# A minibinder against an Agaricomycotina ADF-H domain-containing protein

The target was an ADF-H domain-containing protein from Agaricomycotina.

Target sequence: MSRTVDIPQDVLDALKQFRFKNSKGTTAISVKIIKNSLTMAVDEEFEGQSIEEIAEELPENAPRYVLLSHELKHKDGRISYPLLLINWAPTTSPIELMTLHASSLSYFQQVSETAKVLEARDGAEGLTTEAVDEKLLSH

Starting binder sequence: SERERERERELESELGGETFRERIRRQQREEMAFLLRQLRLFMRAGDEESSAFVRMVLRRLAENMQ

Folding the sequences together gives this model.
């Protein structure tokens, strides 16, 4: 069966490399849809930046899938590096990109092996360290 | 690695008894519901171009769920 949007091998490889590289601190990789070819492409990789800094670099009028490896400090002092999918989908995005993005979210989740999703529809204001920590610590 | 083992335990906890495949199917239904709401808004606004595009994507999404 065909997919609406294809995920090329270079994107699959980049996601795998990102997942297994054991970086310290919070890191992320963003992936976009290219409408004309109906394919996904790596957009940007983030290291050494806060959640707030990453949010400011994401486009205010285009959607992205952002796979986040977050340095999470637990109440008992333990540090872990859980994966979180940020569904970056500003309401000002063009309708065709938003439609393709929304219809391919589950496919991206399947490929990235992520189940926990943080919705970010109101731009950088909705993507903060507090929101991320809260989502990761919830059941 | 230890990091990956912890992530696997967290995934199982997040799934809460669902298989990963079942979670993906639930997400696909939520995607369809969202697109149907958008379609209604565009139809009410008379935006035929957006309506047609959303309908095409909904059809492909429904075919992928079979």
């Amino acid at each position: 069966m065909s997919r609406t949007v294809d995920i090329p091998q270079d994107v699959l490889d980049a996601l795998k490399q990102f997942r297994f590289k054991n970086s310290k601190g919070t890191t992320a990789i963003s992936v976009k849809i290219i409408k004309n070819s109906l394919t996904m492409a790596v957009d940007e990789e983030f290291e050494g930046q806060s959640i707030e800094e990453i949010a400011e670099e994401l486009p205010e009028n285009a959607p992205r899938y952002v796979l986040l490896s977050h340095e999470l400090k637990h109440k008992d002092g333990r540090i872990s590096y859980p994966l979180l999918l940020i569904n970056w989908a500003p309401t000002t995005s063009p309708i065709e990109l938003m439609t393709l993005h929304a219809s391919s979210l589950s496919y991206f989740q399947q490929v990235s092996e992520t189940a926990k999703v943080l919705e970010a529809r109101d731009g950088a204001e909705g993507l903060t360290t507090e929101a991320v920590d809260e989502k990761l610590l919830s059941h | 690695s230890e990091r990956e083992r912890e992530r696997e335990r967290e995934l199982e906890s997040e799934l809460g008894g669902e298989t990963f495949r079942e979670r993906i199917r639930r997400q696909q239904r939520e995607e369809m519901a969202f697109l149907l709401r958008q379609l209604r808004l565009f139809m009410r606004a008379g935006d035929e171009e957006s309506s047609a595009f959303v309908r095409m994507v909904l059809r492909r999404l429904a075919e992928n769920m079979q």

All structures and changes in binding described here were computed predictions, unconfirmed by measurement.

1. The first candidate carried S13→R + E30→R, in binder helices 1 and 2. Neither original residue had a steady contact with the target. It was far superior to the start by the score and became the incumbent, so both mutations were carried forward. Neither arginine made a steady contact either. Elsewhere, binder R3 left target N22, S23 and Y81 and, along with binder R7, settled against target F20, while binder L15 reached target A115. Local contacts did not explain the gain, which may have been an indirect effect of charge or helix stability.

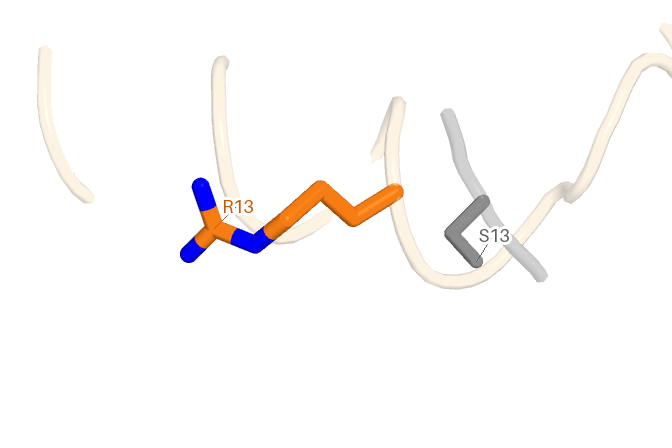
S13→R, with the old side chain gray and the new one orange; target residues, blue in the close-ups, were too distant to draw here. Only one of the repeated predictions is pictured each time, with dashes for its possible hydrogen bonds; some don't hold up in repeat predictions, and the text doesn't count them.

2. Q28→Y + N64→I changed a helix 2 glutamine that grazed target S106 and a helix 3 asparagine that touched target M1 and hydrogen-bonded to the backbone of S2. The candidate was inferior by the score. Y28 stayed marginal, and I64 lay against target R3. An isoleucine side chain cannot hydrogen-bond, which may have contributed, although the two mutations were not separated.

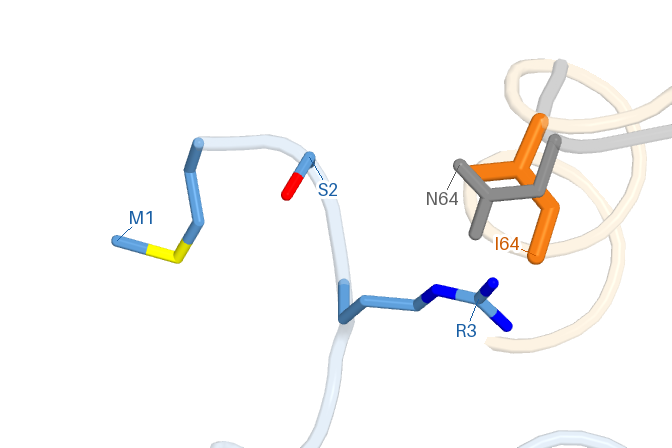
N64→I beside target M1, S2 and R3.

3. In L11→V + F20→S, the helix 1 leucine had rested on target A115, and the helix 2 phenylalanine on target Q110 and E113. By the score, this pair was far inferior to the incumbent. The binder could not be placed reliably on the target. Shrinking both side chains probably removed too much nonpolar surface from one patch.

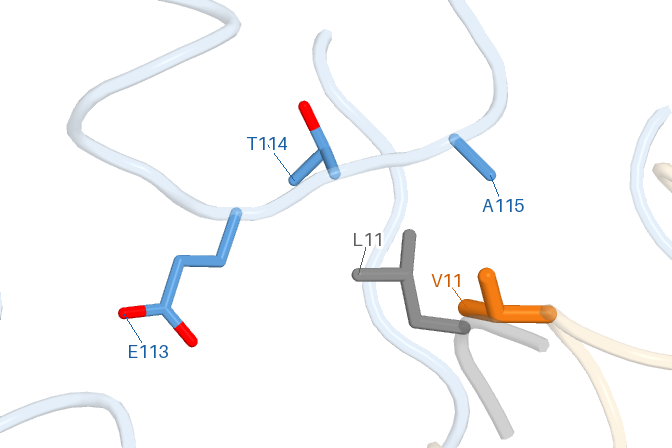
L11→V with target E113, T114 and A115.

4. E4→Y + E31→M replaced two glutamates. E4, in helix 1, had touched target F20. E31, in helix 2, had nestled among target A102, S103, L105 and S106, hydrogen-bonding to the backbone of the last two and to the S106 hydroxyl. The result was far inferior by the score. Y4 still touched target F20, but M31 kept only the packing against A102 and S103. Methionine cannot replace a carboxylate's hydrogen bonds, so their loss was the likeliest cause.

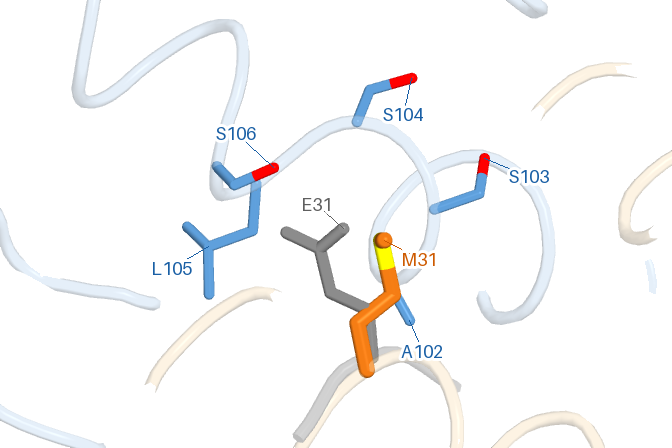
E31→M against target residues A102 through S106.

5. Next came E10→W + L11→N in helix 1. E10 had contacted target P82 and bonded to the L83 backbone, while L11 lay on target A115. The candidate was about level by the score, and the incumbent stayed. W10 spread over target L72, P82 and L136, and N11 hydrogen-bonded to the target backbone at E113 and A115. The new interactions may have roughly repaid those lost.

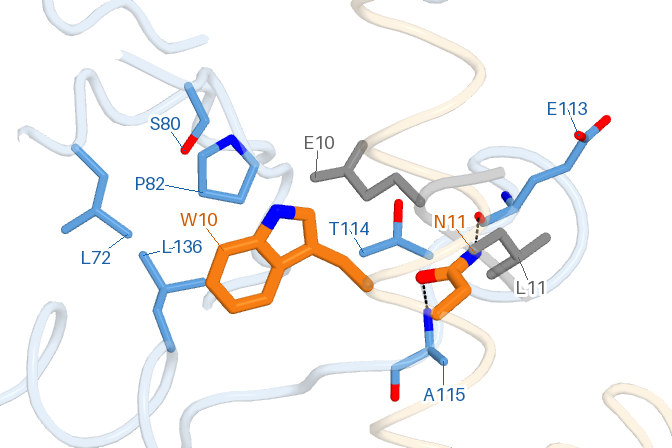
E10→W + L11→N with target L72, P82, E113, A115 and L136.

6. E31→R + Q38→R + L61→Y altered the glutamate bonded to target L105 and S106, along with two residues that only brushed target I95 and S103, respectively. It proved far inferior by the score. R31 formed a salt bridge with target E119 but lacked the old hydrogen bonds; R38 remained peripheral, and Y61 leaned on target S103. As in candidate 4, the site seemed to need a hydrogen-bond acceptor, whereas arginine is a donor.

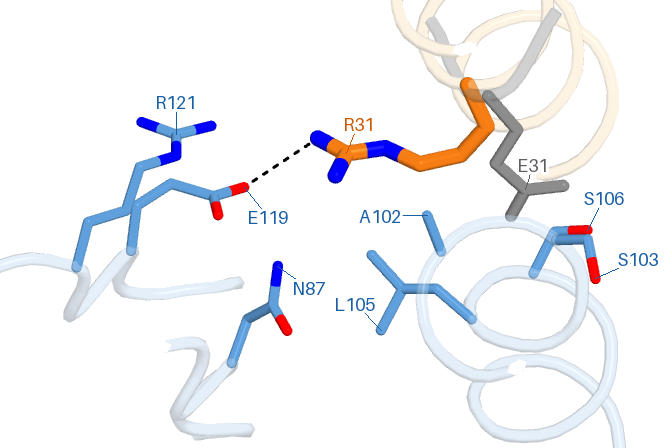
E31→R near target A102, S103, L105, S106 and E119.

7. E10→D + I24→M + E63→A involved all three helices. E10 had bonded to the target L83 backbone, I24 had sat against target Q109 and Q110, and E63 had skimmed target M1. The score placed this candidate as far inferior. D10 lost the bond, A63 had no steady contact, and M24 added target S106 to the old partners. Since candidate 5 had tolerated losing E10, one suspect was the exchange of branched isoleucine for flexible methionine, though the contacts did not establish this.

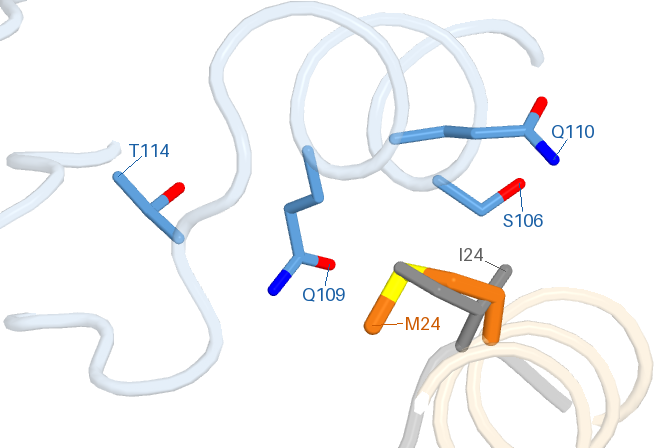
I24→M with target S106, Q109, Q110 and T114.

8. R7→I + Q28→L replaced the glutamine near target S106 and a helix 1 arginine that bonded to the target backbone at R19 and Y81 and touched target F20 and L83. The score was essentially unchanged, and neither mutation was kept. I7 packed against target R19, F20 and L83, while L28 stayed marginal. Binder R3 took over both backbone bonds and added one to target S69, so an arginine one helical turn away apparently compensated.

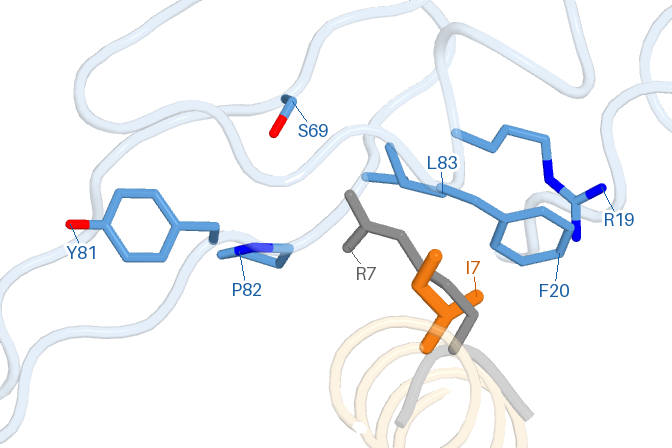
R7→I among target R19, F20, S69, Y81 and L83.

9. E10→D + F20→W shortened the glutamate bonded to target L83 and enlarged the ring lying on target Q110 and E113. This combination was inferior by the score. D10 scarcely reached target P82, W20 covered target Q109, E113, T114 and A115, and binder L15 lost its contact with A115. The larger ring may have crowded the patch, although D10 could have shared the responsibility.

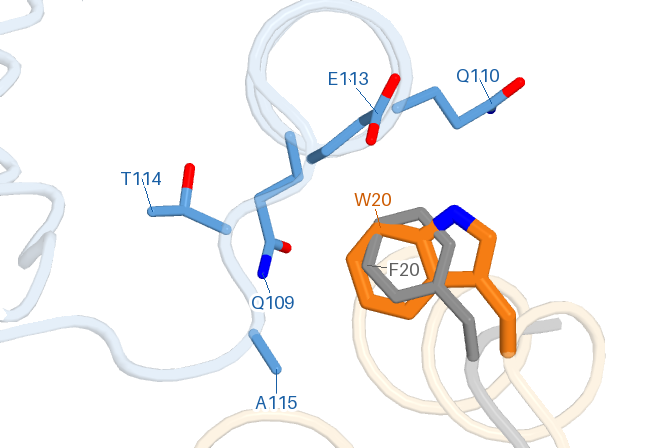
F20→W beside target Q109, Q110, E113, T114 and A115.

10. F34→V + L35→F + F53→D changed three hydrophobic residues facing a target helix. F34 had touched target A102, L35 target T99 and S103, and F53 target E96, T99 and L100. The candidate was far inferior by the score. V34 hardly reached A102, F35 had no steady contact, and D53 formed a salt bridge with target K35. Binder F42 also left target I95. An ion pair probably could not make up for so much lost packing.

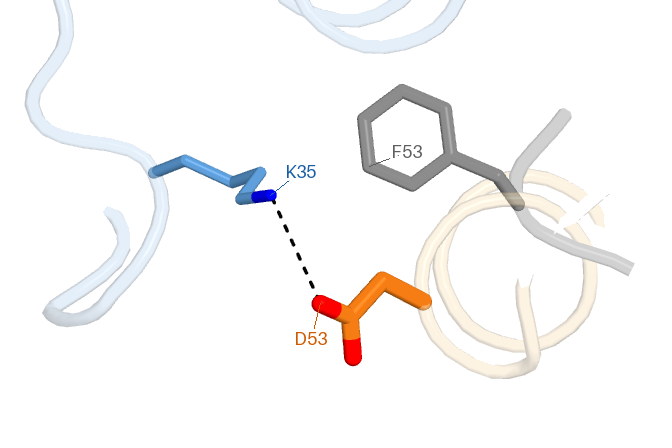
F53→D and target K35, with the old binder laid onto the new pose.

11. L15→I + I24→V made conservative changes to a leucine on target A115 and an isoleucine on target Q109 and Q110. By the score it was far inferior. I15 nearly lost A115, whereas V24 kept both partners and added target S106. These modest differences did not account for the size of the drop, though with candidate 7 they hinted that exact shape mattered at position 24.

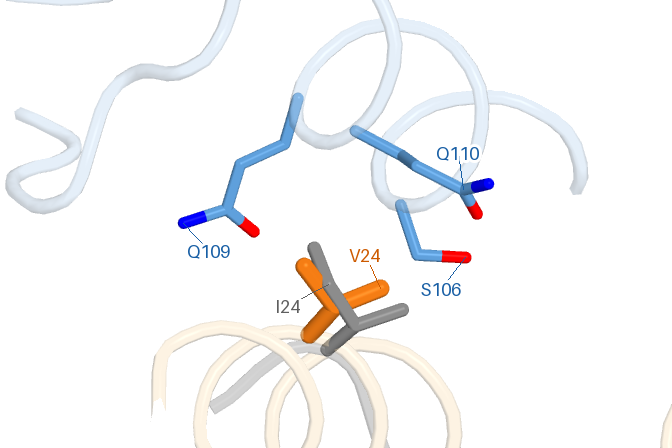
I24→V with target S106, Q109 and Q110.

12. F53→L + V54→H altered neighbours in helix 3. F53 had covered target E96, T99 and L100, while V54 only just reached T99. Superior by the score, this candidate became the incumbent with both mutations. L53 retained target E96 and T99, and H54 packed against and hydrogen-bonded to T99. Binder M56 and V57 gained contacts with target T4 and S103, respectively. The new bond or the adjusted helix packing may have supplied the advantage.

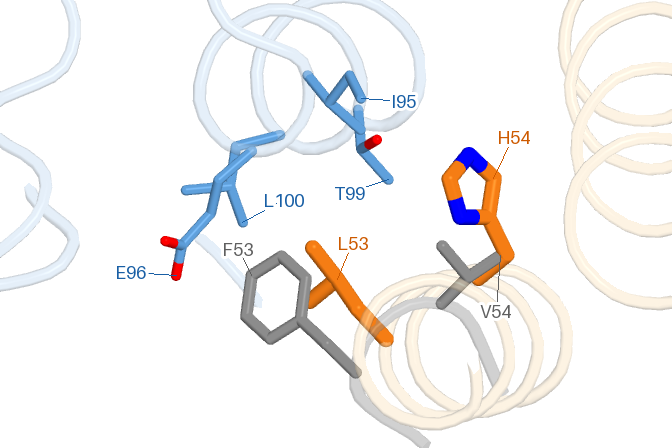
F53→L + V54→H facing target I95, E96, T99 and L100.

13. Q28→A + F42→I trimmed two helix 2 residues, a glutamine at the fringe of target R3 and S106 and a phenylalanine on target I95. It was inferior to the new incumbent by the score. The binder shifted, with A28 meeting target M1 and I42 still on I95. Isoleucine may have covered that surface less well, but the shift obscured the cause.

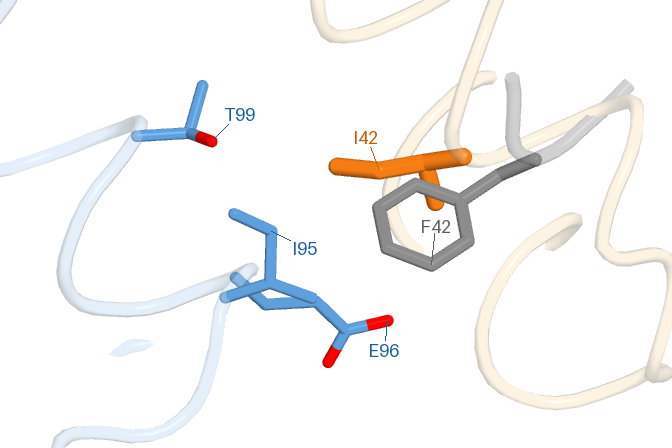
F42→I near target I95, E96 and T99, with the old binder superimposed on the new pose.

14. In Q27→E + L53→F + H54→A, the helix 2 glutamine had touched target L105 and S106, the leucine target E96 and T99, and the histidine had bonded to T99. The candidate was superior by the score, and all three mutations passed into the incumbent. In a shifted pose, the restored F53 lay against target K35, E96 and L100, E27 grazed target S106 and Q109, and A54 had no steady contact. Binder R3 returned to target N22, S23 and Y81. The histidine's bond was thus dispensable here, and the gain perhaps came from reseating the whole binder.

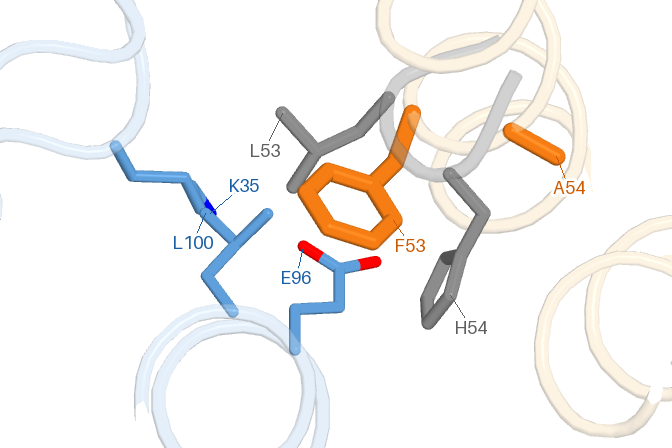
L53→F + H54→A with target K35, E96 and L100, the old binder overlaid on the new pose.

15. E6→H + R7→Y replaced two charged residues in helix 1. E6 had formed a salt bridge with target R78. R7 had bonded to target S69 and the backbone of R19 and Y81, close to the positive charge of R19. The score showed a near tie, and the incumbent remained. H6 lost the bridge, while Y7 packed against target R19 and L83 and kept a bond to the Y81 backbone. Relief of charge repulsion may have offset the lost polar contacts.

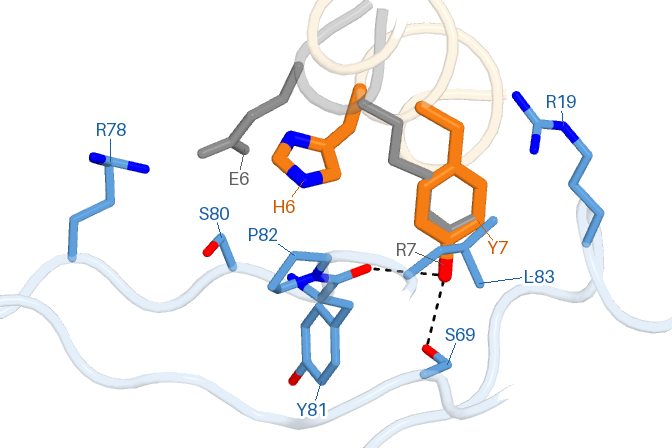
E6→H + R7→Y among target R19, S69, R78, S80, Y81 and L83.

16. E10→S + F20→L + L35→Y changed a glutamate now just brushing target H139, the ring on target Q110, E113 and T114, and a leucine against target T4 and S103. It was far inferior by the score. No dependable pose emerged from which to read contacts. Candidate 3 had also lost the aromatic ring at binder position 20, suggesting a shared cause, although the bulkier Y35 might also have interfered.

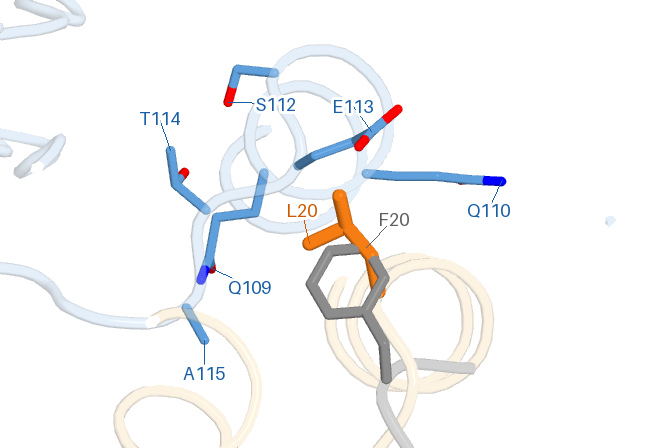
F20→L near target Q110, E113 and T114, with the candidate laid onto the incumbent's pose.

17. E10→D + F42→L altered the same glutamate near target H139 and a phenylalanine now spanning target I95, E96 and T99. The candidate was comparable by the score and was not adopted. D10 and L42 made only glancing contact with target P82 and I95, respectively, and binder N64 gained target S2. The contacts did not explain why losing the ring cost so little.

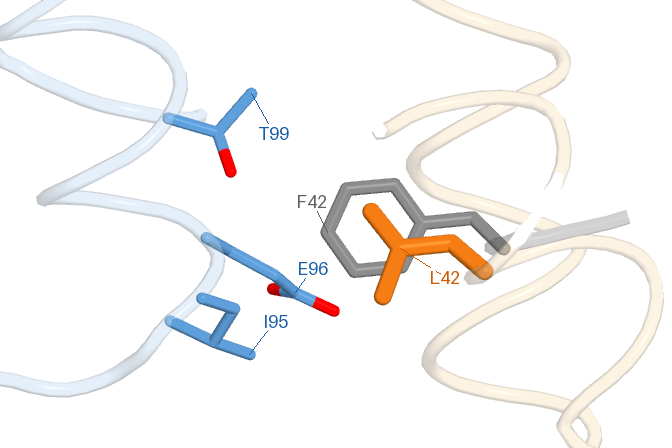
F42→L beside target I95, E96 and T99.

The best design overall was candidate 14, far superior to the start by the score and with a confidently predicted interface. It differed from the start by S13→R + Q27→E + E30→R + V54→A.

Final binder sequence: SERERERERELERELGGETFRERIRREQRREMAFLLRQLRLFMRAGDEESSAFARMVLRRLAENMQ

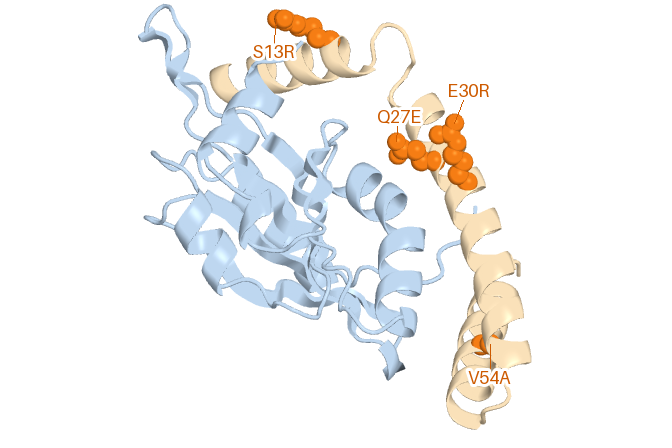
The whole final complex, with the target pale blue, the binder pale orange and the side chains that differed from the start as orange spheres.

The predictions favored a binder that engaged this target with all three helices. In helix 2, they favored a glutamate at position 31 to hydrogen-bond with target S106, phenylalanine at 20 against target Q110, E113 and T114, and isoleucine at 24 against target Q109 and Q110. Hydrophobic side chains at binder positions 34, 35 and 53 covered the target helix from E96 to S103, with either phenylalanine or leucine serving at 53. In helix 1, arginines at 3 and 7 bonded to the target backbone, and glutamates at 4, 6 and 14 paired with target R19, R78 and K116. In helix 3, R60 and N64 bonded to the backbone near the target's N-terminus.

Binder positions 6, 7, 10, 11 and 42 tolerated certain substitutions. The predictions disfavored candidates that replaced binder E31, resized F20, reshaped I24, or disrupted the hydrophobic group at 34, 35 and 53, even when a new salt bridge appeared. Because mutations always came in combinations, each of these single-position preferences remained an inference.